Designing a minibinder against an HK97 gp10 family phage protein

The target, an HK97 gp10 family phage protein from Ilumatobacter (possibly a single domain of it): MKLLFTHFVDSLPADIEANLARAVVTGLDAATELVADGRNETHTSAIDSGLRVNQGLTSLNGAEVRVSGTDRFSTLEISVPWSEPDTGTSKLWAATRFASVVADEVRLAA

The starting minibinder, 92 residues long: MARRRRRYKGLSPEEIREMEEFAERIAEKKRKRGYKHSNDFRVALEDEEGNIQLKGFVIDSLPPDASEEDRKKFEKFAKLLEESLRENAKAA

Here is the predicted structure of the unmutated complex.
């Protein structure tokens, strides 16, 4: 299973891959304070219309950030693997903080 | 009118509507105060076949001048979402 966050943005930056890569790093940094995980070196890989977080913060490993849309508006989709029960609230809120900061960075770069 | 029984494992349509209305109100409050736009999200729990098991809305934070009523609603909706996610994770 995966938890999917969806947000509409007015526009996308011209160099989306580079901007997403920066946004992911900033988002992982911001999410670090909400989990007990250690912050590791960020490793990402390209996926269709986005990036996958392979390493950086254990609670968010396997997260994917995708963009899609038209020339009038775009959709930012952030997915987080949700395959095991988590009795703590920290993963939900780390994922939410990550999604929020990524959305902010995408919007600011546009 | 006839209520249709579904495999709902979480929030009712009415609860989802309430969460959405709350998120919109918080976004409006942030905008009037000159804060950044609210980053409110439609959230969904999706299984491996692409079926949606849960829908909801979440915001990442309240503005610093949020009322006690807003804080209680934020906590209420956060708790509802967390419990629904936990229940769906157990069922998977």
């Amino acid at each position: 299973m995966k938890l999917l966050f969806t947000h509409f943005v007015d526009s996308l930056p011209a160099d989306i891959e580079a901007n997403l890569a920066r946004a992911v790093v900033t988002g992982l940094d911001a999410a670090t304070e909400l989990v007990a995980d250690g912050r590791n070196e960020t490793h990402t890989s390209a996926i269709d219309s986005g990036l996958r977080v392979n390493q950086g913060l254990t609670s968010l490993n396997g997260a994917e950030v995708r963009v899609s849309g038209t020339d009038r508006f775009s959709t930012l989709e952030i997915s987080v693997p949700w395959s095991e029960p988590d009795t703590g609230t920290s993963k939900l809120w780390a994922a939410t903080r990550f999604a929020s900061v990524v959305a902010d960075e995408v919007r600011l770069a546009a | 009118m006839a209520r249709r029984r579904r495999r709902y494992k979480g929030l009712s349509p009415e609860e989802i509507r309430e969460m959405e209305e709350f998120a919109e109100r918080i976004a409006e409050k942030k905008r009037k105060r000159g804060y950044k736009h609210s980053n409110d999200f439609r959230v969904a729990l999706e299984d491996e076949e692409g079926n949606i098991q849960l829908k909801g809305f979440v915001i990442d934070s309240l503005p610093p001048d949020a009322s006690e009523e807003d804080r209680k609603k934020f906590e209420k909706f956060a708790k509802l979402l967390e419990e629904s996610l936990r229940e769906n994770a157990k069922a998977a």

The site combines a target strand, Lys2 to His7, with a helical surface that includes Leu92, Trp93, Thr96 and Ser100. The binder pairs its first strand with the target's, while its second strand and second helix meet the helical surface.

All structures and outcomes here come from computation, and none has been measured. Each round swaps binder residues in the working design, the best so far, which changes only where noted.

Round 1. What happens with Arg42 to Glu? Arg42 pairs its backbone with target Thr6.

Result: The swap is expected to reduce affinity sharply, and no reliable complex emerges. A backbone bond does not explain why the side chain matters.

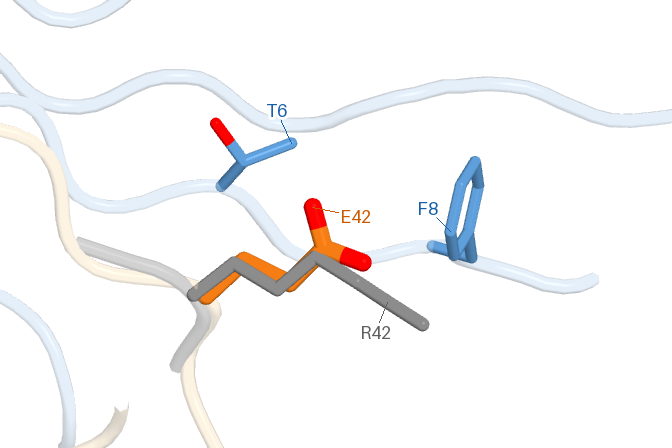
Arg42 to Glu near target Thr6 and Phe8, with the old side chain gray, the new one orange and target residues blue. Throughout, dashed lines are the polar contacts of just the one model drawn; some don't hold up in repeat predictions, and the text doesn't count them.

Round 2. How about Asn39 to Tyr, Phe41 to Tyr, Glu48 to Asp and Gln53 to Asp? Asn39 hydrogen-bonds to target Ser100, Asp104 and Arg107, and Phe41 nestles against target Phe5, His7, Ala99 and Ser100. The others graze target Met1.

Result: This is expected to be a much weaker binder, with no clear placement. The tyrosines may crowd the site, though neither is tested alone.

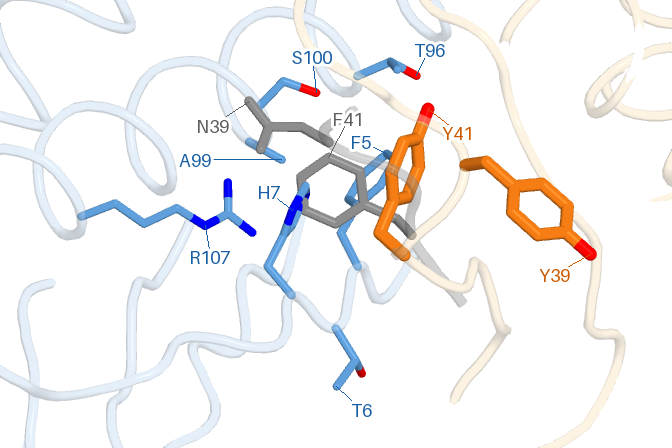
Phe41 to Tyr and Asn39 to Tyr, with target Phe5, His7, Ser100 and Arg107.

Round 3. What does Phe41 to His do alone? The phenyl ring bridges the target's strand and helical surface.

Result: A large loss of affinity is expected, and the binding mode becomes uncertain. A smaller, polar ring probably suits target Phe5 and Ala99 poorly.

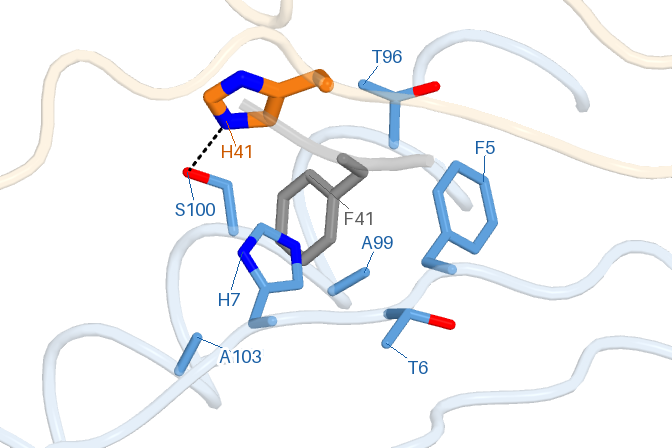
Phe41 to His among target Phe5, His7, Ala99 and Ser100.

Round 4. What follows from Glu15 to Leu, Ala44 to Val, Glu82 to Met and Asn88 to Phe? Glu15 has no lasting contact, Ala44 pairs with target Leu4, and Asn88 skims target Met1. Glu82 touches target Thr89 and Leu92 and hydrogen-bonds to target Trp93.

Result: The set is expected to reduce affinity greatly, leaving no dependable complex. Methionine cannot match glutamate's hydrogen bonding, which is one possible cause.

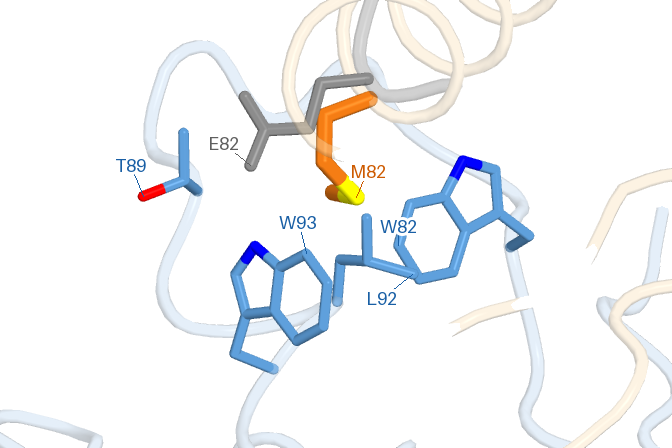
Glu82 to Met, overlaid on the earlier pose, with target Thr89, Leu92 and Trp93.

Round 5. What about His37 to Trp, Asn39 to Arg, Phe41 to Ile and Ala89 to Leu? Asn39 and Phe41 both meet target Ser100. His37 brushes target Arg107, and Ala89 target Met1, Trp82 and Pro85.

Result: A far weaker binder is expected, its position unresolved. Losing the aromatic ring, or bringing a positive charge near target Arg107, could contribute.

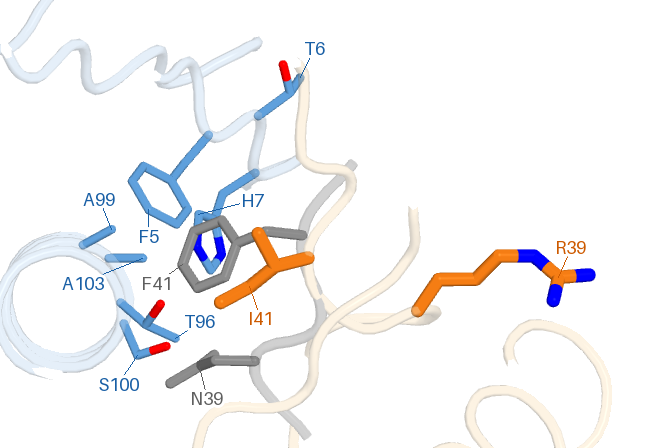
Phe41 to Ile and Asn39 to Arg beside target Phe5, His7 and Ser100.

Round 6. How do Ala44 to Leu, Glu46 to Asp, Ile59 to Leu and Phe74 to Tyr fare? Ala44 pairs with target Leu4, and Glu46 both pairs and forms a salt bridge with target Lys2. Phe74 rests on target Trp93, which Ile59 just reaches.

Result: They are expected to reduce affinity steeply, with no convincing fit. The shorter aspartate might reach the lysine less well, but the swaps cannot be separated.

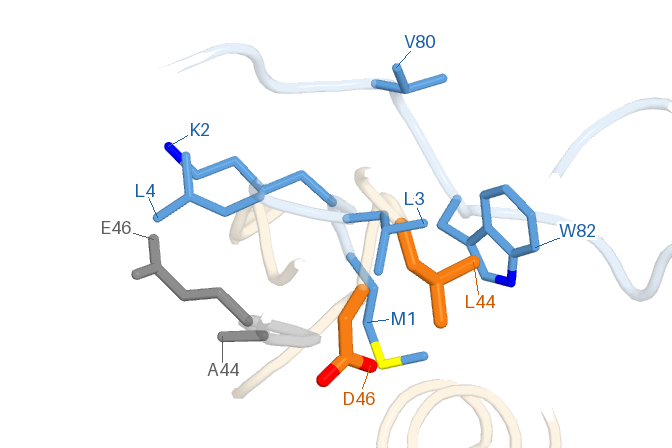
Ala44 to Leu and Glu46 to Asp, overlaid on the earlier pose, with target Lys2 and Leu4.

Round 7. What comes of Phe41 to Leu, Glu48 to Met, Asn88 to His and Ala89 to Glu? Phe41 lies against target Phe5 and His7, while the rest lightly touch target Met1.

Result: The variant is expected to bind far more weakly and cannot be placed reliably. Leucine is hydrophobic, but may be a poor substitute for a flat ring.

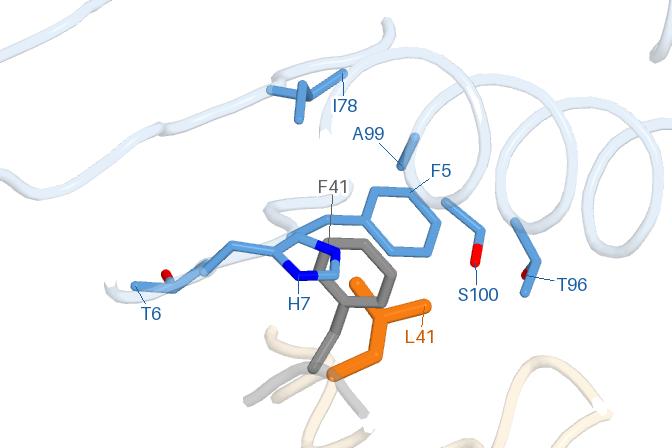
Phe41 to Leu with target Phe5, His7, Ile78 and Ala99.

Round 8. And Asn39 to Phe, Asp40 to Ile, Glu46 to Arg and Ile59 to His? In order, their target contacts include Asp104, His7, Lys2 and, faintly, Trp93.

Result: Affinity is expected to fall sharply, and no clear complex forms. Lost hydrogen bonds at position 39 and repulsion between binder Arg46 and target Lys2 are both plausible causes.

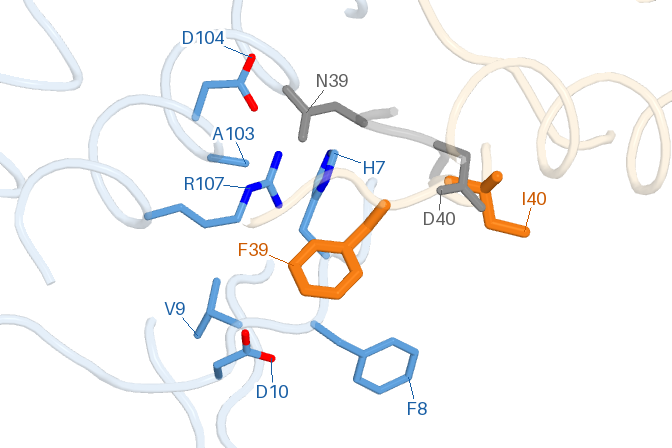
Asn39 to Phe and Asp40 to Ile near target His7, Asp104 and Arg107.

Round 9. What does Asp60 to Tyr do? This loop aspartate touches and hydrogen-bonds to target Ser100.

Result: It is expected to make a much weaker binder, of uncertain orientation. A bulky ring may not fit where a small acid sat.

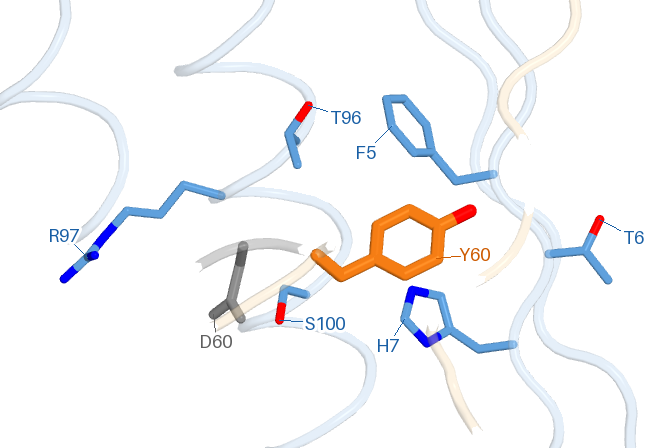
Asp60 to Tyr with target Thr96, Arg97 and Ser100.

Round 10. How about Val58 to Ile? From the second strand, Val58 contacts target Phe5, Trp93 and Thr96.

Result: The swap is expected to enhance affinity and joins the working design. Ile58 keeps those contacts and adds target Leu92. Its extra carbon probably fills hydrophobic space while preserving the beta-branched shape that suits a strand.

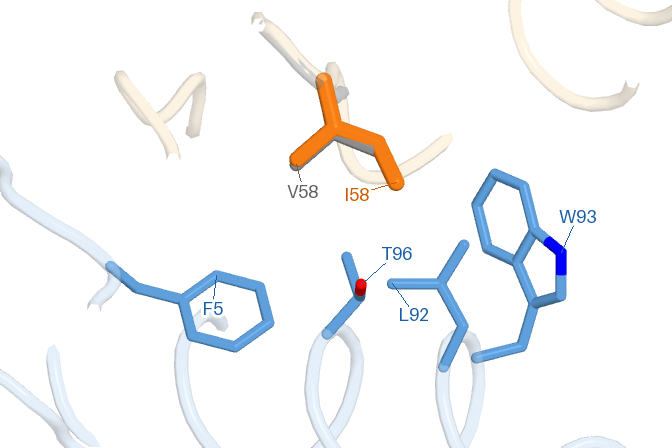
Val58 to Ile among target Phe5, Leu92, Trp93 and Thr96.

Round 11. What follows from His37 to Asp, Asp40 to Gln, Arg42 to Tyr and Leu81 to Glu? His37 now hydrogen-bonds to target Arg107, the backbones of Asp40 and Arg42 hold target His7 and Thr6, and Leu81 leans on target Leu92.

Result: The combination is expected to reduce affinity heavily, with no trustworthy arrangement. A charge beside hydrophobic target Leu92 may be part of the cost.

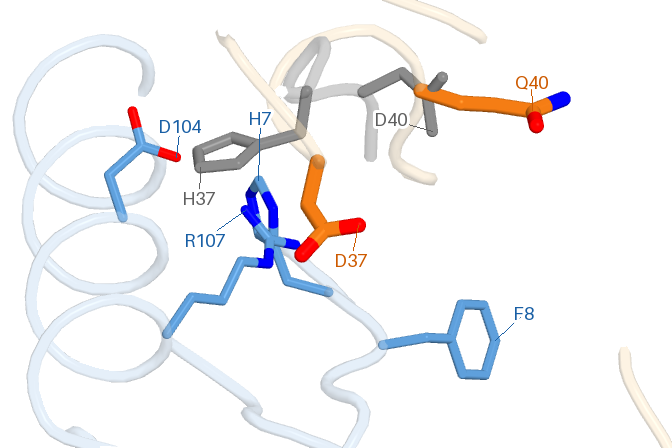
His37 to Asp and Asp40 to Gln near target His7, Asp104 and Arg107.

Round 12. What does Phe41 to His do with Ile58 in place? Phe41 still meets target Phe5, His7, Ala99 and Ser100.

Result: Again a much weaker binder is expected. His41 keeps no stable contact, Asn39 loosens its hold on target Ser100, and Leu45 loses target Leu3, although Glu82 gains a hydrogen bond to target Thr89. This suggests that the phenyl ring also steadies its neighbors.

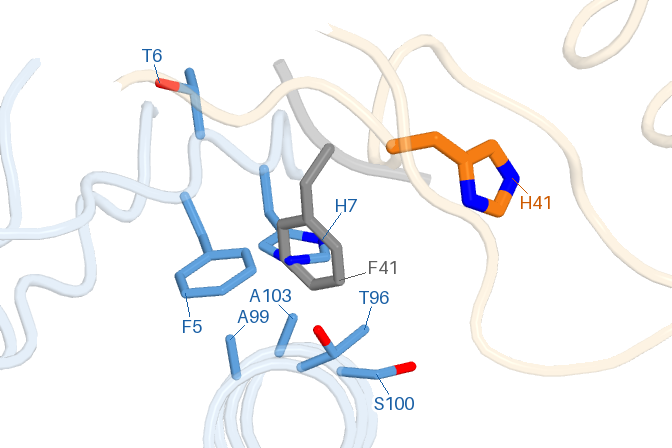
Phe41 to His with target Phe5, His7, Ala99 and Ser100.

Round 13. What about Ile59 to Tyr? This loop residue grazes target Trp93 and Thr96.

Result: The swap is expected to reduce affinity greatly. Tyr59 makes the same faint contacts, and Leu45 loses target Leu3, which hardly explains so large an effect.

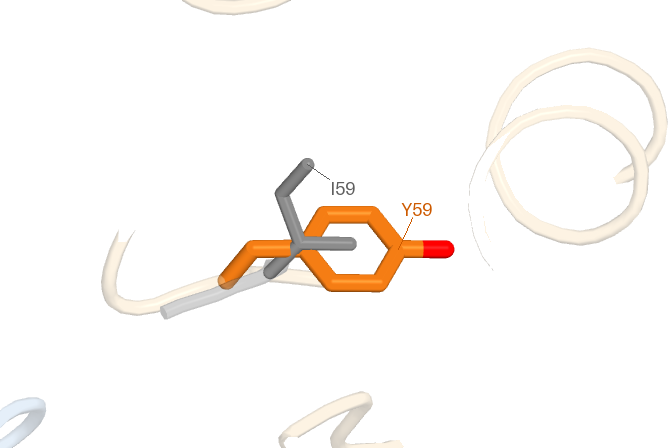
Ile59 to Tyr, with no target residue close enough to draw.

Round 14. How do Asp40 to Lys, Arg42 to Glu, Ala44 to Arg and Phe77 to Tyr fare? The first three bond through their backbones to target His7, Thr6 and Leu4, respectively. Phe77 has no persistent contact.

Result: This is expected to be a much stronger binder, and all four swaps enter the working design. The backbone bonds persist, and Tyr77 stays off the interface. His37 trades its packing against target Arg107 for target Arg97 and a backbone hydrogen bond to target Asp104. Asn39 hydrogen-bonds to target His7 instead of Ser100.

Arg42 to Glu was unfavorable alone, so its context seems to matter. Lys40 and Arg44 may balance its charge and stabilize the strand, but no single swap can take the credit.

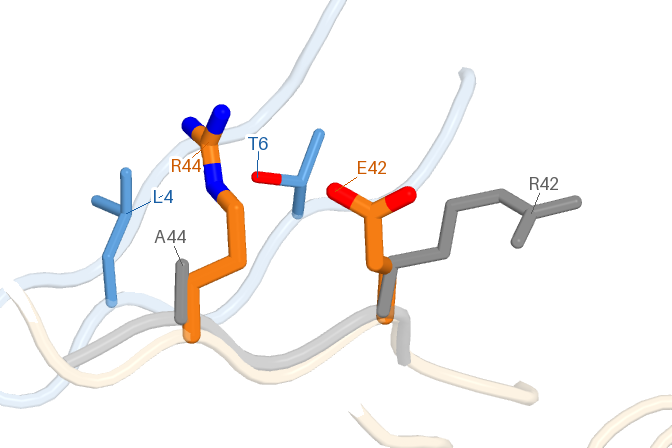
Ala44 to Arg and Arg42 to Glu opposite target Leu4 and Thr6.

Round 15. What comes of Glu46 to Asp, Asp47 to Asn, Glu48 to Trp and Ala89 to Leu? Glu46 pairs with and lies against target Lys2, and the others skim target Met1.

Result: Much lower affinity is expected, without a settled binding mode. Shortening Glu46 recurs from round 6, again mixed with other possible causes.

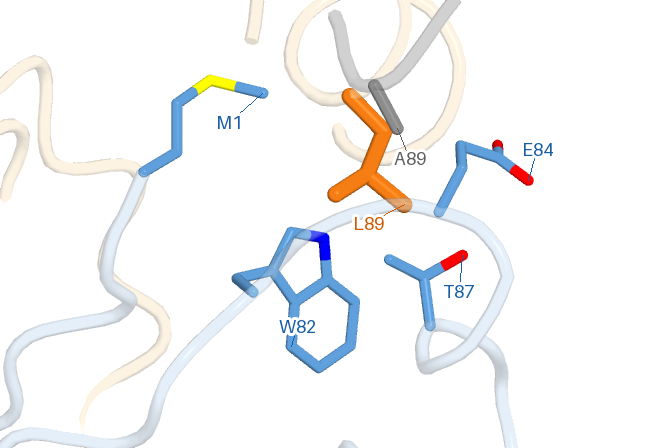
Ala89 to Leu, overlaid on the earlier pose, with target Met1, Trp82, Glu84 and Thr87.

Round 16. And Val43 to Trp, Ile58 to Lys, Ile59 to Leu and Ala92 to Trp? Val43 touches target Leu3 and Phe5, Ile58 sits against target Leu92 and Trp93, Ile59 brushes that tryptophan, and Ala92 meets target Met1.

Result: These swaps are expected to reduce affinity severely, and the complex is unresolved. Crowding at position 43 and a buried charge at 58 are likely problems.

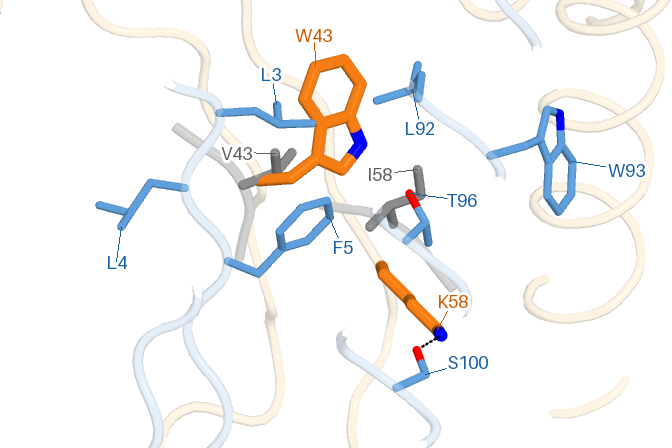
Ile58 to Lys and Val43 to Trp with target Leu3, Phe5, Leu92 and Trp93.

Round 17. What happens with Phe41 to Met, Arg44 to Lys, Ile58 to Leu and Asn88 to Asp? Phe41 and Ile58 share target Phe5, Arg44 pairs with target Leu4, and Asn88 just reaches target Met1.

Result: A far weaker binder is expected, with no secure placement. Positions 41 and 58 stay hydrophobic, hinting that shape matters too, though neither swap is isolated.

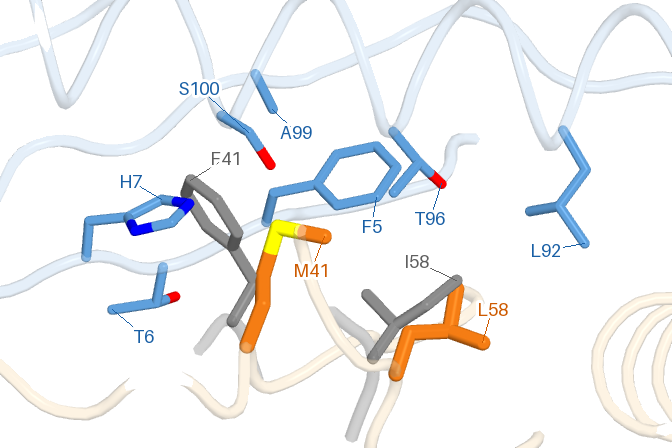
Phe41 to Met and Ile58 to Leu around target Phe5, His7 and Leu92.

Round 18. How about His37 to Asn, Lys40 to Leu, Asp47 to Phe and Ile58 to Thr? His37 contacts target Arg97 and Asp104, Lys40 bonds to target His7, Asp47 grazes target Met1, and Ile58 fills the patch by target Phe5.

Result: The set is expected to reduce affinity sharply and yields no reliable fit. Smaller, polar threonine may leave that patch underfilled.

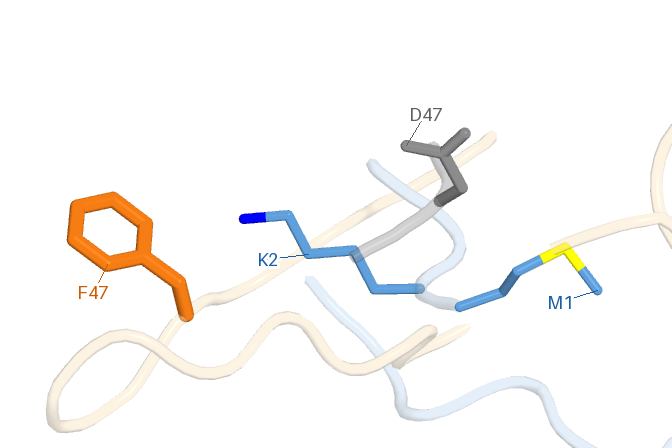
Asp47 to Phe, overlaid on the earlier pose, near target Met1 and Lys2.

Round 19. What follows from Glu42 to Leu, Asp47 to Leu, Phe74 to Pro and Glu82 to Thr? Glu42 pairs with target Thr6, Asp47 skims target Met1, and Phe74 and Glu82 both engage target Trp93.

Result: The variant is expected to be a much weaker binder, its position uncertain. Proline may disrupt the second helix, and threonine may be too short to reach the tryptophan.

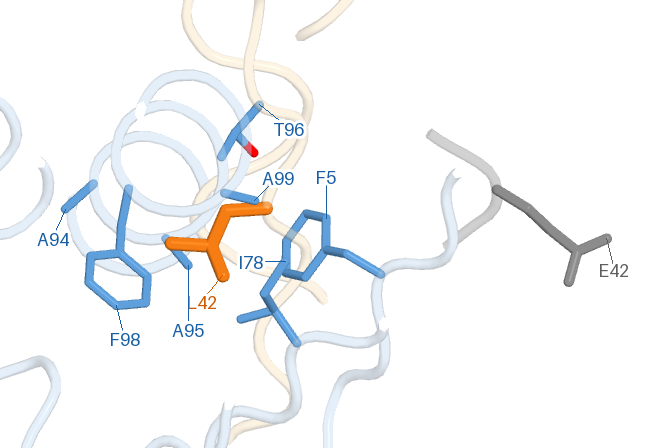
Glu42 to Leu, overlaid on the earlier pose, with target Phe5, Ile78, Thr96 and Ala99.

The best design overall comes from round 14 and is expected to be a far stronger binder than the start. It carries Asp40 to Lys, Arg42 to Glu, Ala44 to Arg, Val58 to Ile and Phe77 to Tyr, and its complex is predicted with confidence.

Its sequence: MARRRRRYKGLSPEEIREMEEFAERIAEKKRKRGYKHSNKFEVRLEDEEGNIQLKGFIIDSLPPDASEEDRKKFEKYAKLLEESLRENAKAA

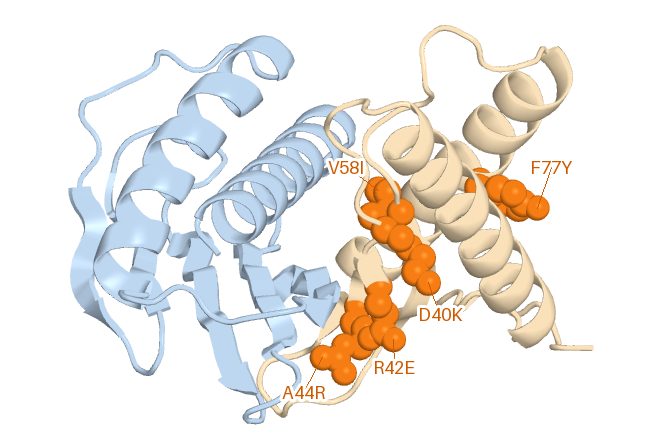
The final complex, with the target pale blue, the binder pale orange and side chains that differ from the start as orange spheres.

For this target, the predictions favor a binder strand whose backbone at positions 40, 42, 44 and 46 bonds to target His7, Thr6, Leu4 and Lys2. Lys40, Glu42 and Arg44 are favored as a set, tested together with Tyr77. The hydrophobic center wants phenylalanine at 41 and isoleucine at 58, both against target Phe5, with Val43, Leu45 and Leu85 covering target Leu3. Around it, the best model keeps polar side chains: His37 and Asn39 near target Asp104, Asp60 in a salt bridge with target Arg97, and Glu82 bonded to target Trp93, which Phe74 also touches.

The predictions argue most directly against histidine at 41, tyrosine at 59 or 60, and glutamate at 42 as a lone change to the starting design. Less certainly, because those swaps came in groups, they discourage other replacements for Phe41, bulky residues at 39 or 43, polar ones at 58, and replacing Glu46 or Glu82.